# Nanobody designs against a Sphingomonadaceae nucleotidyltransferase domain-containing protein

Target sequence: MTESVAVYGFGSFFNGKARPHDIDLLLVHRSTDSESCKFAIDCKAQIKSELPAADVVMLSQAEAESLDFLERAKAIKLDNVSAATMEADVRELANRLLRR

Starting nanobody, numbered sequentially along the chain: QVQLVESGGGVVQPGRSLRLSCAASGSDYSIEIMGWYRQAPGKQRELVASITIKDGTTNYADSVKGRFTISRDNSKNTMYLQMNSLKPEDTAVYYCYAKGMRYDDDPGLSLREYWGQGTQVTVSS

Modelled complex:
Amino acid sequence: MTESVAVYGFGSFFNGKARPHDIDLLLVHRSTDSESCKFAIDCKAQIKSELPAADVVMLSQAEAESLDFLERAKAIKLDNVSAATMEADVRELANRLLRR
Amino acid sequence: QVQLVESGGGVVQPGRSLRLSCAASGSDYSIEIMGWYRQAPGKQRELVASITIKDGTTNYADSVKGRFTISRDNSKNTMYLQMNSLKPEDTAVYYCYAKGMRYDDDPGLSLREYWGQGTQVTVSS
Repeated sequence: MTESVAVYGFGSFFNGKARPHDIDLLLVHRSTDSESCKFAIDCKAQIKSELPAADVVMLSQAEAESLDFLERAKAIKLDNVSAATMEADVRELANRLLRR
Repeated sequence: QVQLVESGGGVVQPGRSLRLSCAASGSDYSIEIMGWYRQAPGKQRELVASITIKDGTTNYADSVKGRFTISRDNSKNTMYLQMNSLKPEDTAVYYCYAKGMRYDDDPGLSLREYWGQGTQVTVSS
């Protein structure tokens, strides 16, 4: 079984603010099960190592739905990060965000 | 800005109980989810329990189900973890966490995660 998270951008970096220093990212992970939470935590740590300016928060799928967060925050889907290719997926994401 | 203050950790014998408290304070963020993670020496941080404030939904790690209970008191913004039938395997630093939301004019809704500094729980005979 391969864990995965969906990565979304929200906040001023993604909504056209001219020169924000904060990059707001949301990781939506499968569930509150230990395996899902562990991968989300690992992924958050990898993202912060590649993008020190990122403010990374986590919600499980159920939590995101309960809060209606994606719609309310006008979150933009950026990518998925798979446990099988976590480091490469994060590096590719980080390179794309740094070019903006 | 939200601040979390944990209390209630300590050293106890197996089979005994402890009650952890986490007080949340601050303005501008509506706390939506609170919970506890723990980290044993040499291990990664793992979820113990969480509660969704809006509807009271709780989640527990399998290893603590039936022994631990997460709750809120009527005083608002304080969360508890009642830990019964403690085992040596429960030895860890316990971290309170919270997820808060706030409306900002630009870009609208924001979400922040907050973590306490941790409180040590040691179960040893």

All structures and outcomes here are computed predictions, and none is a laboratory measurement.

## CDR1 and the target's E63 and L67

The first design changes E to L at position 32 of the nanobody, where the glutamate rests against target L67. It ranks far lower than the starting sequence, which stays the parent (the best design so far). No reliable pose emerges to explain why leucine fares poorly beside a hydrophobic neighbor.

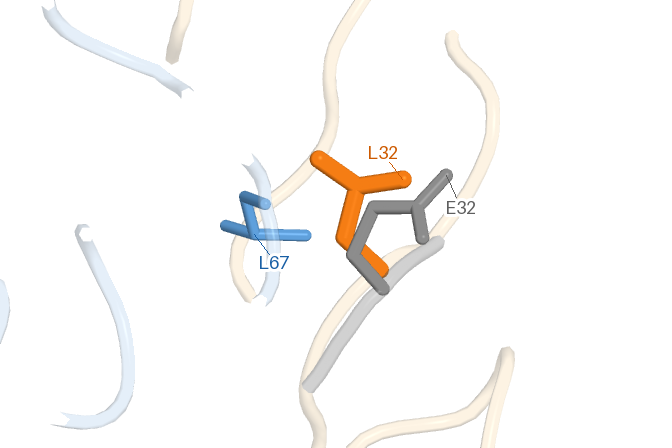
E to L at position 32 beside target L67, with the old side chain gray, the new one orange and target residues blue. These views use one predicted model apiece and draw its polar contacts as dashes; only those that persist from model to model count as bonds in the text.

The next design combines E to L at position 32, I to N at 33 and E to V at 113. In the parent, E32 touches target L67, I33 touches target E63, and E113 pairs with target K44, lies against V57 and hydrogen-bonds to the M58 backbone. The modelled interface deteriorates sharply. The pose is uncertain, and since L32 alone already costs heavily, the other edits cannot be judged.

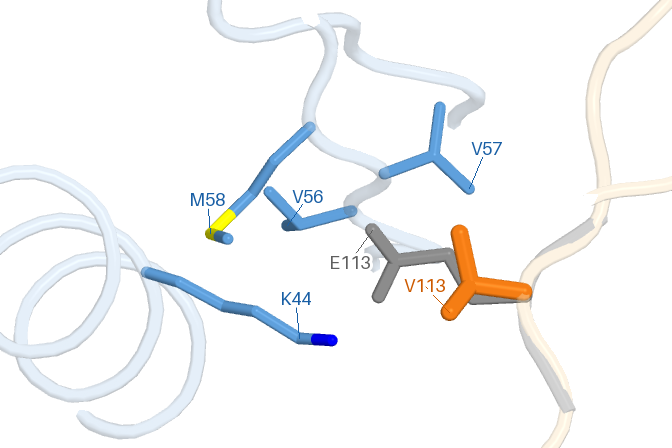
E to V at position 113, overlaid on the parent's pose, with target K44, V57 and M58.

I to Y at position 33 replaces the side chain lying against target E63. This edit is expected to hurt greatly. The ring may be too bulky, but there is no dependable pose to confirm that.

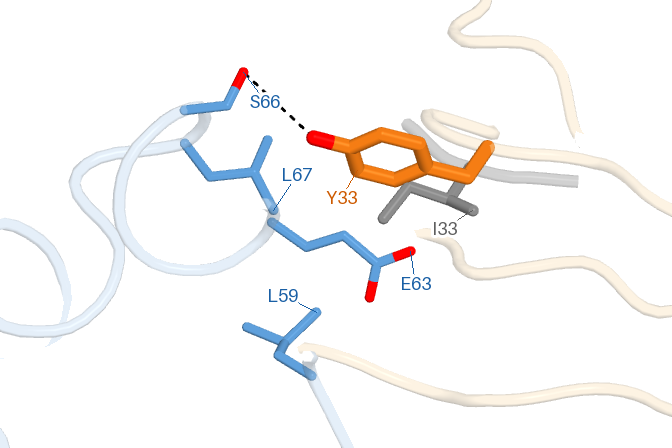
I to Y at position 33, with target L59, E63, S66 and L67.

## CDR3 from the target's F10 to R72

P to S at position 107 comes with L to M at 111 and E to I at 113. Binder P107 covers target G11, S12 and N15, L111 sits among target F10, V57, L59 and F69, and E113 engages target K44, V57 and M58. The design ranks lower. Its placement is unresolved, so the cost cannot be traced to any one edit.

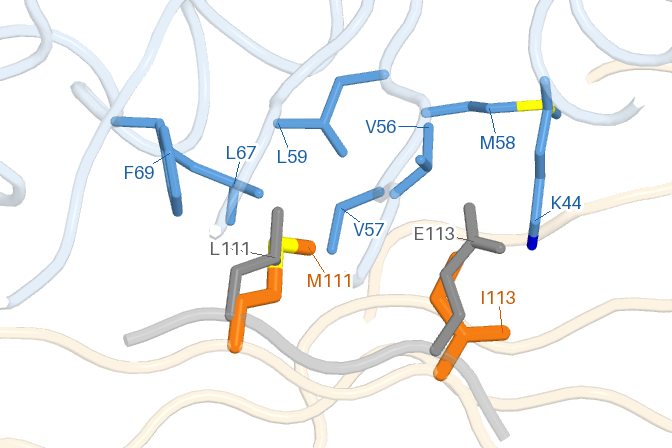
L to M at position 111 and E to I at 113, with target K44, V57, L59 and F69.

M to E at position 101 puts a charge where methionine leans on target L67 and F69. The modelled interaction gets stronger, and this design becomes the parent. Binder E101 forms a salt bridge with target R72, which probably outweighs the lost hydrophobic contact.

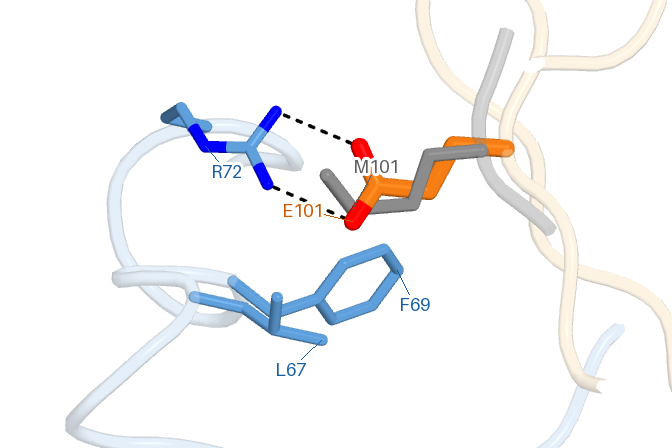
M to E at position 101, with target L67, F69 and R72.

Next come I to S at position 33, S to E at 110 and L to P at 111. Binder I33 meets target E63, S110 grazes target F10, and L111 occupies the target's hydrophobic patch around V57. The design ranks far below the parent and has no trustworthy pose. Proline could distort the backbone while covering less of the patch, though its effect is not isolated.

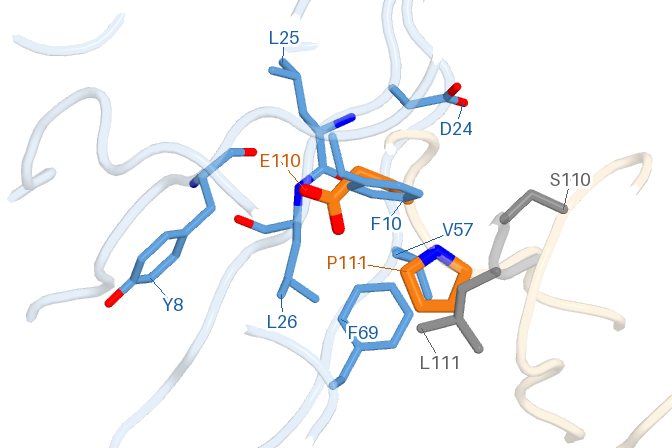
L to P at position 111 and S to E at 110, overlaid on the parent's pose, with target F10, D24, V57 and F69.

## The CDR loops along the target's helices

E to L at position 32 is now paired with T to I at 52. Binder E32 contacts target L67, while T52 only brushes target S66. The modelled interface improves, and both edits are carried forward. L32 keeps the contact with target L67, and I52 settles against target E63. Because L32 alone hurts the starting design, the gain may come from I52 or depend on the changed background.

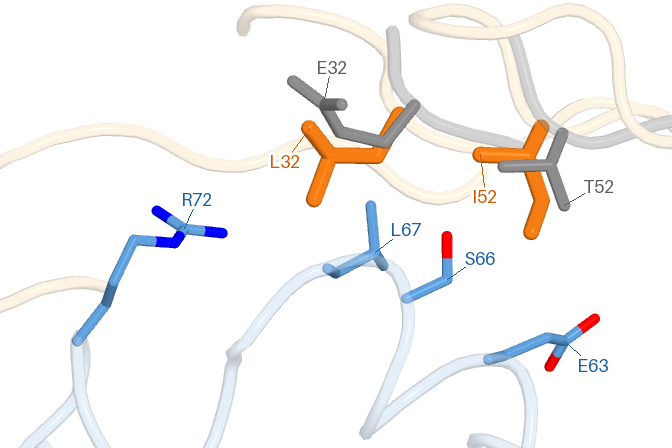
T to I at position 52 and E to L at 32, with target E63, S66, L67 and R72.

D to E at position 106 lengthens a side chain that just reaches target S12. The ranking hardly moves, and the parent stays. E106 only skims target K17, suggesting a peripheral position where either acid serves.

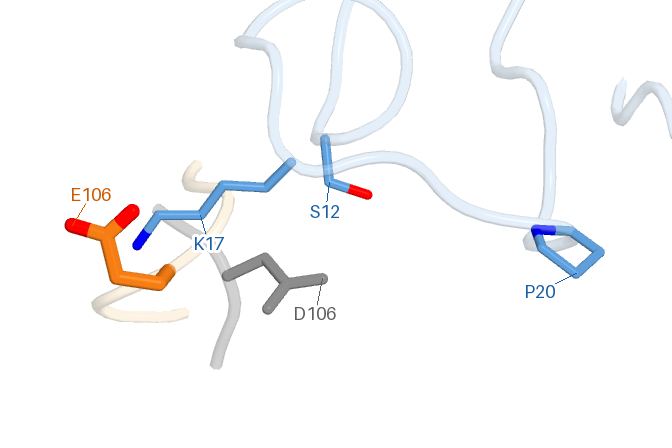
D to E at position 106, with target S12, K17 and P20.

N to Q at position 59 and E to W at 101 alter a contact with target T32 and the salt bridge to target R72. The modelled interaction gets much weaker. Q59 adds hydrogen bonds to target S60 and E63, W101 lies against target F69 and R72, and polar contacts appear elsewhere. However, the R72 salt bridge is gone, and binder L109 leaves target F69, R72 and A73. These losses plausibly outweigh the gains.

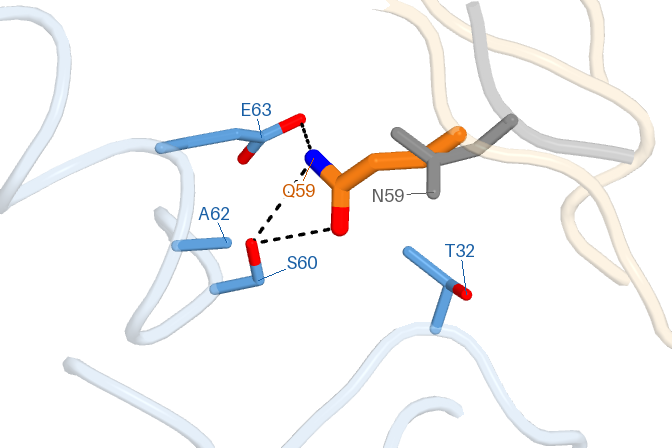
N to Q at position 59, with target T32, S60, A62 and E63.

Another design makes I to S at position 33, K to H at 54 and K to I at 99. Binder I33 touches target E63 and L67, while K54 and K99 hydrogen-bond to the target backbone at S66 and M58, respectively. Together the edits are expected to hurt badly. S33 has no lasting contact, H54 meets target L67, I99 meets target V57, and binder L111 loses target L59. The new packing apparently cannot replace the lost contacts and backbone bonds.

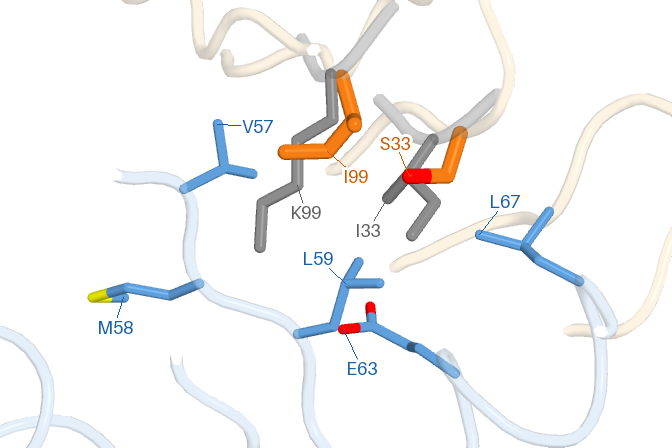
K to I at position 99 and I to S at 33, with target V57, M58, L59, E63 and L67.

## The charged contacts of CDR3

I to T at position 52, E to F at 101 and R to K at 112 are tried together. Binder I52 rests on target E63, E101 pairs with target R72, and R112 pairs with target D24 and D55. The modelled interface deteriorates severely, leaving no credible pose. Both designs with an aromatic at 101 fare poorly, consistent with a preference for the acid, but both carry other edits.

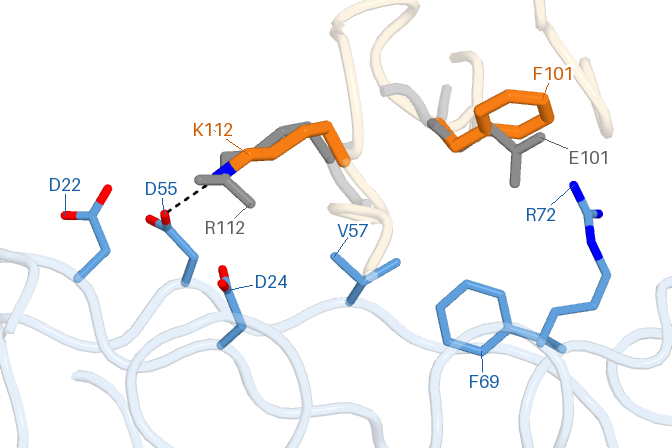
R to K at position 112 and E to F at 101, with target D22, D24, D55, F69 and R72.

E to D at position 113 shortens the residue that contacts target K44, V57 and the M58 backbone. The design ranks far lower. D113 keeps the salt bridge to K44 but loses the other contacts, and the pose shifts. One reading is that the shorter acid pulls the nanobody out of register to reach its partner.

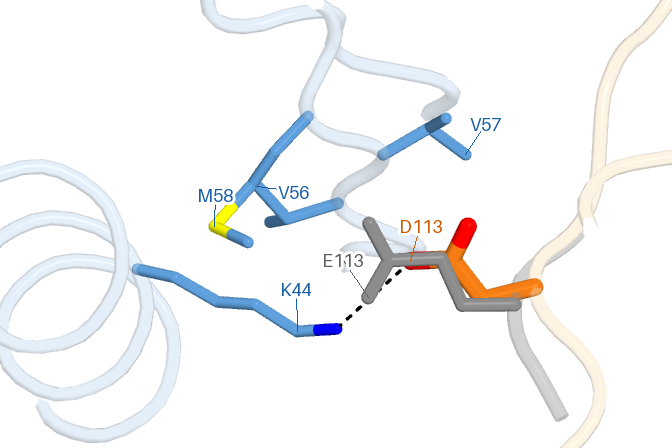
E to D at position 113, with target K44, V56, V57 and M58.

## Around the target's N15 and S66

G to A at position 100 joins G to Y at 108 and S to I at 110. Neither glycine contacts the target consistently, and S110 grazes target F10. The combination is expected to help and becomes the parent. Y108 spreads over target G11, S12, N15 and G16 and hydrogen-bonds to the N15 backbone, while A100 and I110 add no contacts. Tyrosine is the visible candidate for the gain, though replacing glycines may also stiffen the loop.

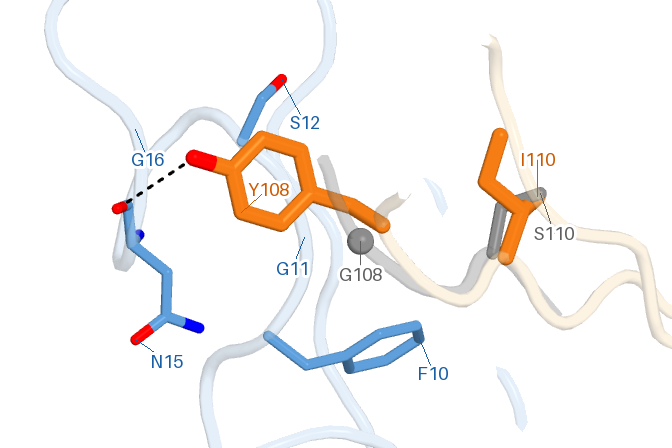
G to Y at position 108 and S to I at 110, with target F10, G11, S12, N15 and G16.

D to S at position 55 of the binder removes a charge in marginal contact with target S66. The modelled interaction is essentially unchanged, and the edit is not kept. S55 remains marginal, and binder K54 loses its bond to the target S66 backbone, so that bond seems dispensable.

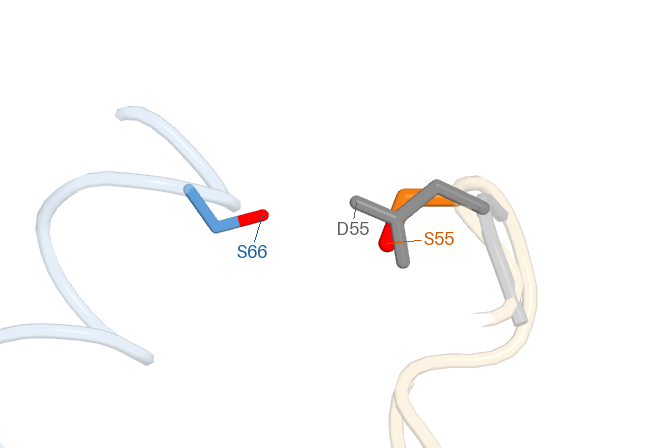
D to S at binder position 55, beside target S66.

Y to E at position 108 replaces the ring covering target G11, S12, N15 and G16. The design ranks level with the parent, which is retained. E108 touches target G11 and hydrogen-bonds to N15, while binder L111 slips off target L59. An aromatic ring appears unnecessary here, perhaps because glutamate reaches part of the same surface.

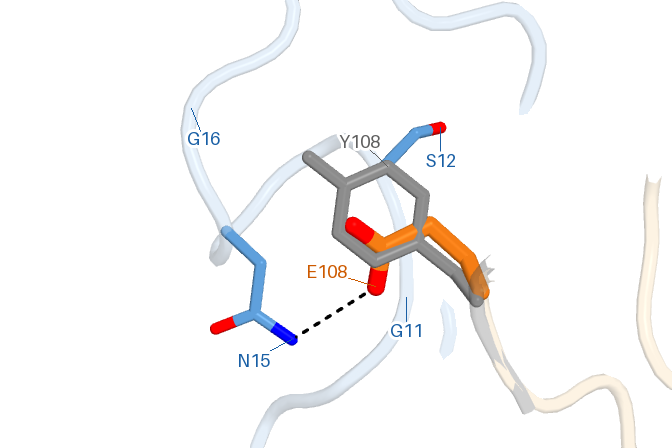
Y to E at position 108, with target G11, S12, N15 and G16.

## CDR1 and the end of CDR3

This design makes L to E at position 32, Y to F at 103 and R to K at 112. Binder L32 touches target L67, Y103 brushes target R72, and R112 forms salt bridges with target D22, D24 and D55. The modelled interface holds steady, and the parent stays. E32 still meets target L67, F103 makes no stable contact, and binder I110 settles onto target F10. K112 pairs with target D24 and D55, suggesting that either positive side chain can serve this acidic cluster.

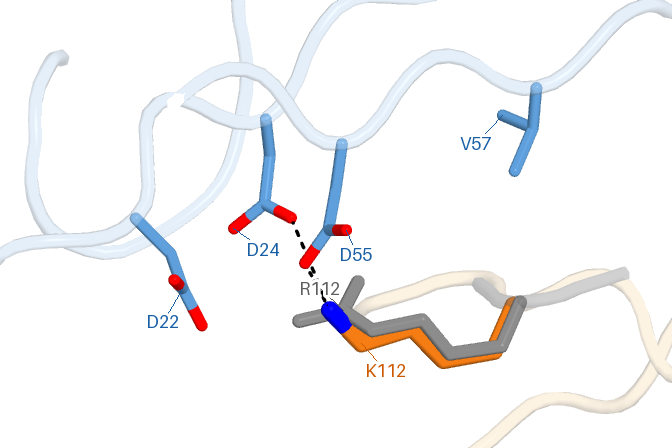
R to K at position 112, with target D22, D24, D55 and V57.

L to F at position 32 accompanies K to R at 54 and L to I at 111. In the parent these residues contact, respectively, the target's L67, its S66 backbone, and its patch of F10, V57, L59 and F69. A much weaker modelled interaction results. F32 adds target L59 and R54 keeps the backbone bond, but I111 loses target F10 and L59, and binder I33 loses target L67. Isoleucine's branching near the backbone may fit the patch poorly, or F32 may crowd its neighbor.

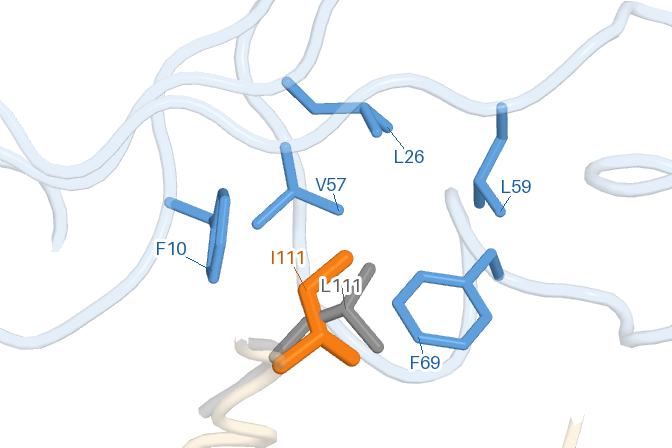
L to I at position 111, with target F10, L26, V57, L59 and F69.

L to F at position 32 is next combined with E to Q at 113. Binder L32 lies on target L67, and E113 engages target K44, V57 and M58. The design ranks far lower, with no well-defined pose. Glutamine cannot form the salt bridge, but F32 recurs from the previous design and could equally be responsible.

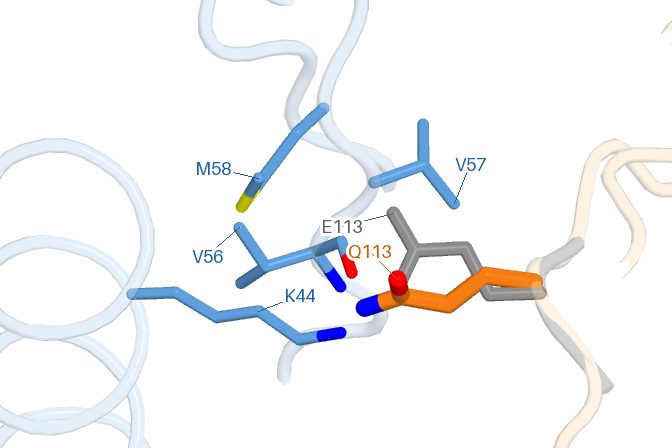
E to Q at position 113, overlaid on the parent's pose, with target K44, V57 and M58.

E to L at position 113, on its own, puts a hydrophobic side chain in place of the acid contacting target K44, V57 and M58. It is expected neither to help nor to hurt, and is not carried forward. L113 only grazes target K44 and V57, and binder Y37 and Q44 lose their packing against target I41 and K38. The contacts do not explain this tolerance, but it suggests the salt bridge is not essential.

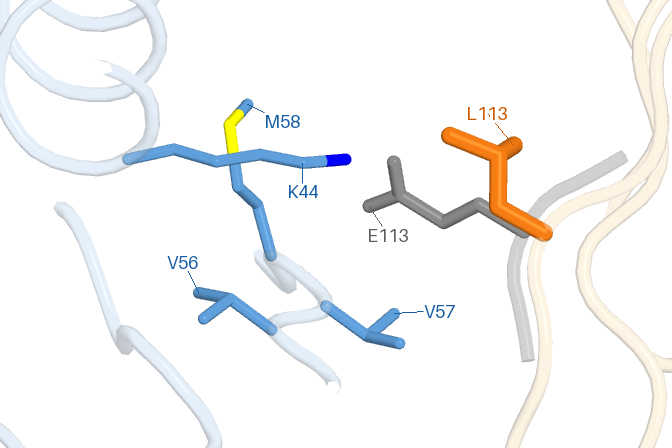
E to L at position 113, with target K44, V56, V57 and M58.

## The whole interface

The best design overall ranks far higher than the start. It carries E to L at position 32, T to I at 52, G to A at 100, M to E at 101, G to Y at 108 and S to I at 110.

Final sequence: QVQLVESGGGVVQPGRSLRLSCAASGSDYSILIMGWYRQAPGKQRELVASIIIKDGTTNYADSVKGRFTISRDNSKNTMYLQMNSLKPEDTAVYYCYAKAERYDDDPYLILREYWGQGTQVTVSS

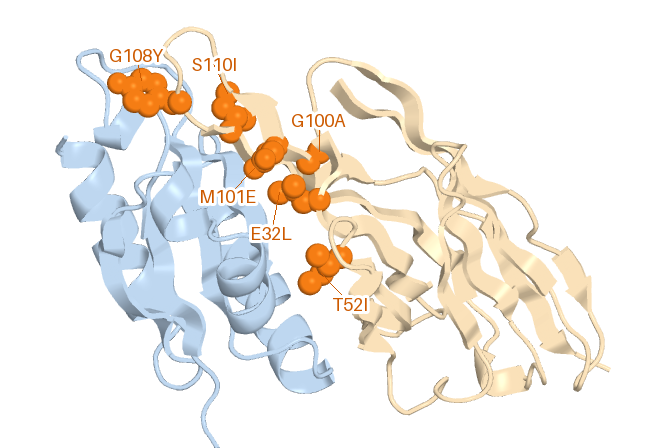
The final complex, with the target pale blue, the binder pale orange and side chains that differ from the start as orange spheres.

The predictions favor a CDR3 with hydrophobic contacts flanked by complementary charges. Binder L111 covers target F10, V57, L59 and F69, while L109 covers target F69, R72 and A73. Glutamate at 101, facing target R72, is the only gain isolated to one edit. Position 112 suits arginine or lysine opposite the target's acids, and 108 accepts tyrosine or glutamate near target N15. At 113, glutamate and leucine rank alike.

Designs that rank well also keep binder I33 against target E63 and L67, and K99 bonded to the target M58 backbone. Framework residues Y37, Q44 and L47 contact the target but are untested, and the preference between leucine and glutamate at 32 depends on context.

The predictions most clearly disfavor aspartate at 113 and tyrosine at 33. With less certainty, because the edits come in groups, they also argue against replacing L111 or K99, small polar residues at 33, and aromatics at 32 or 101.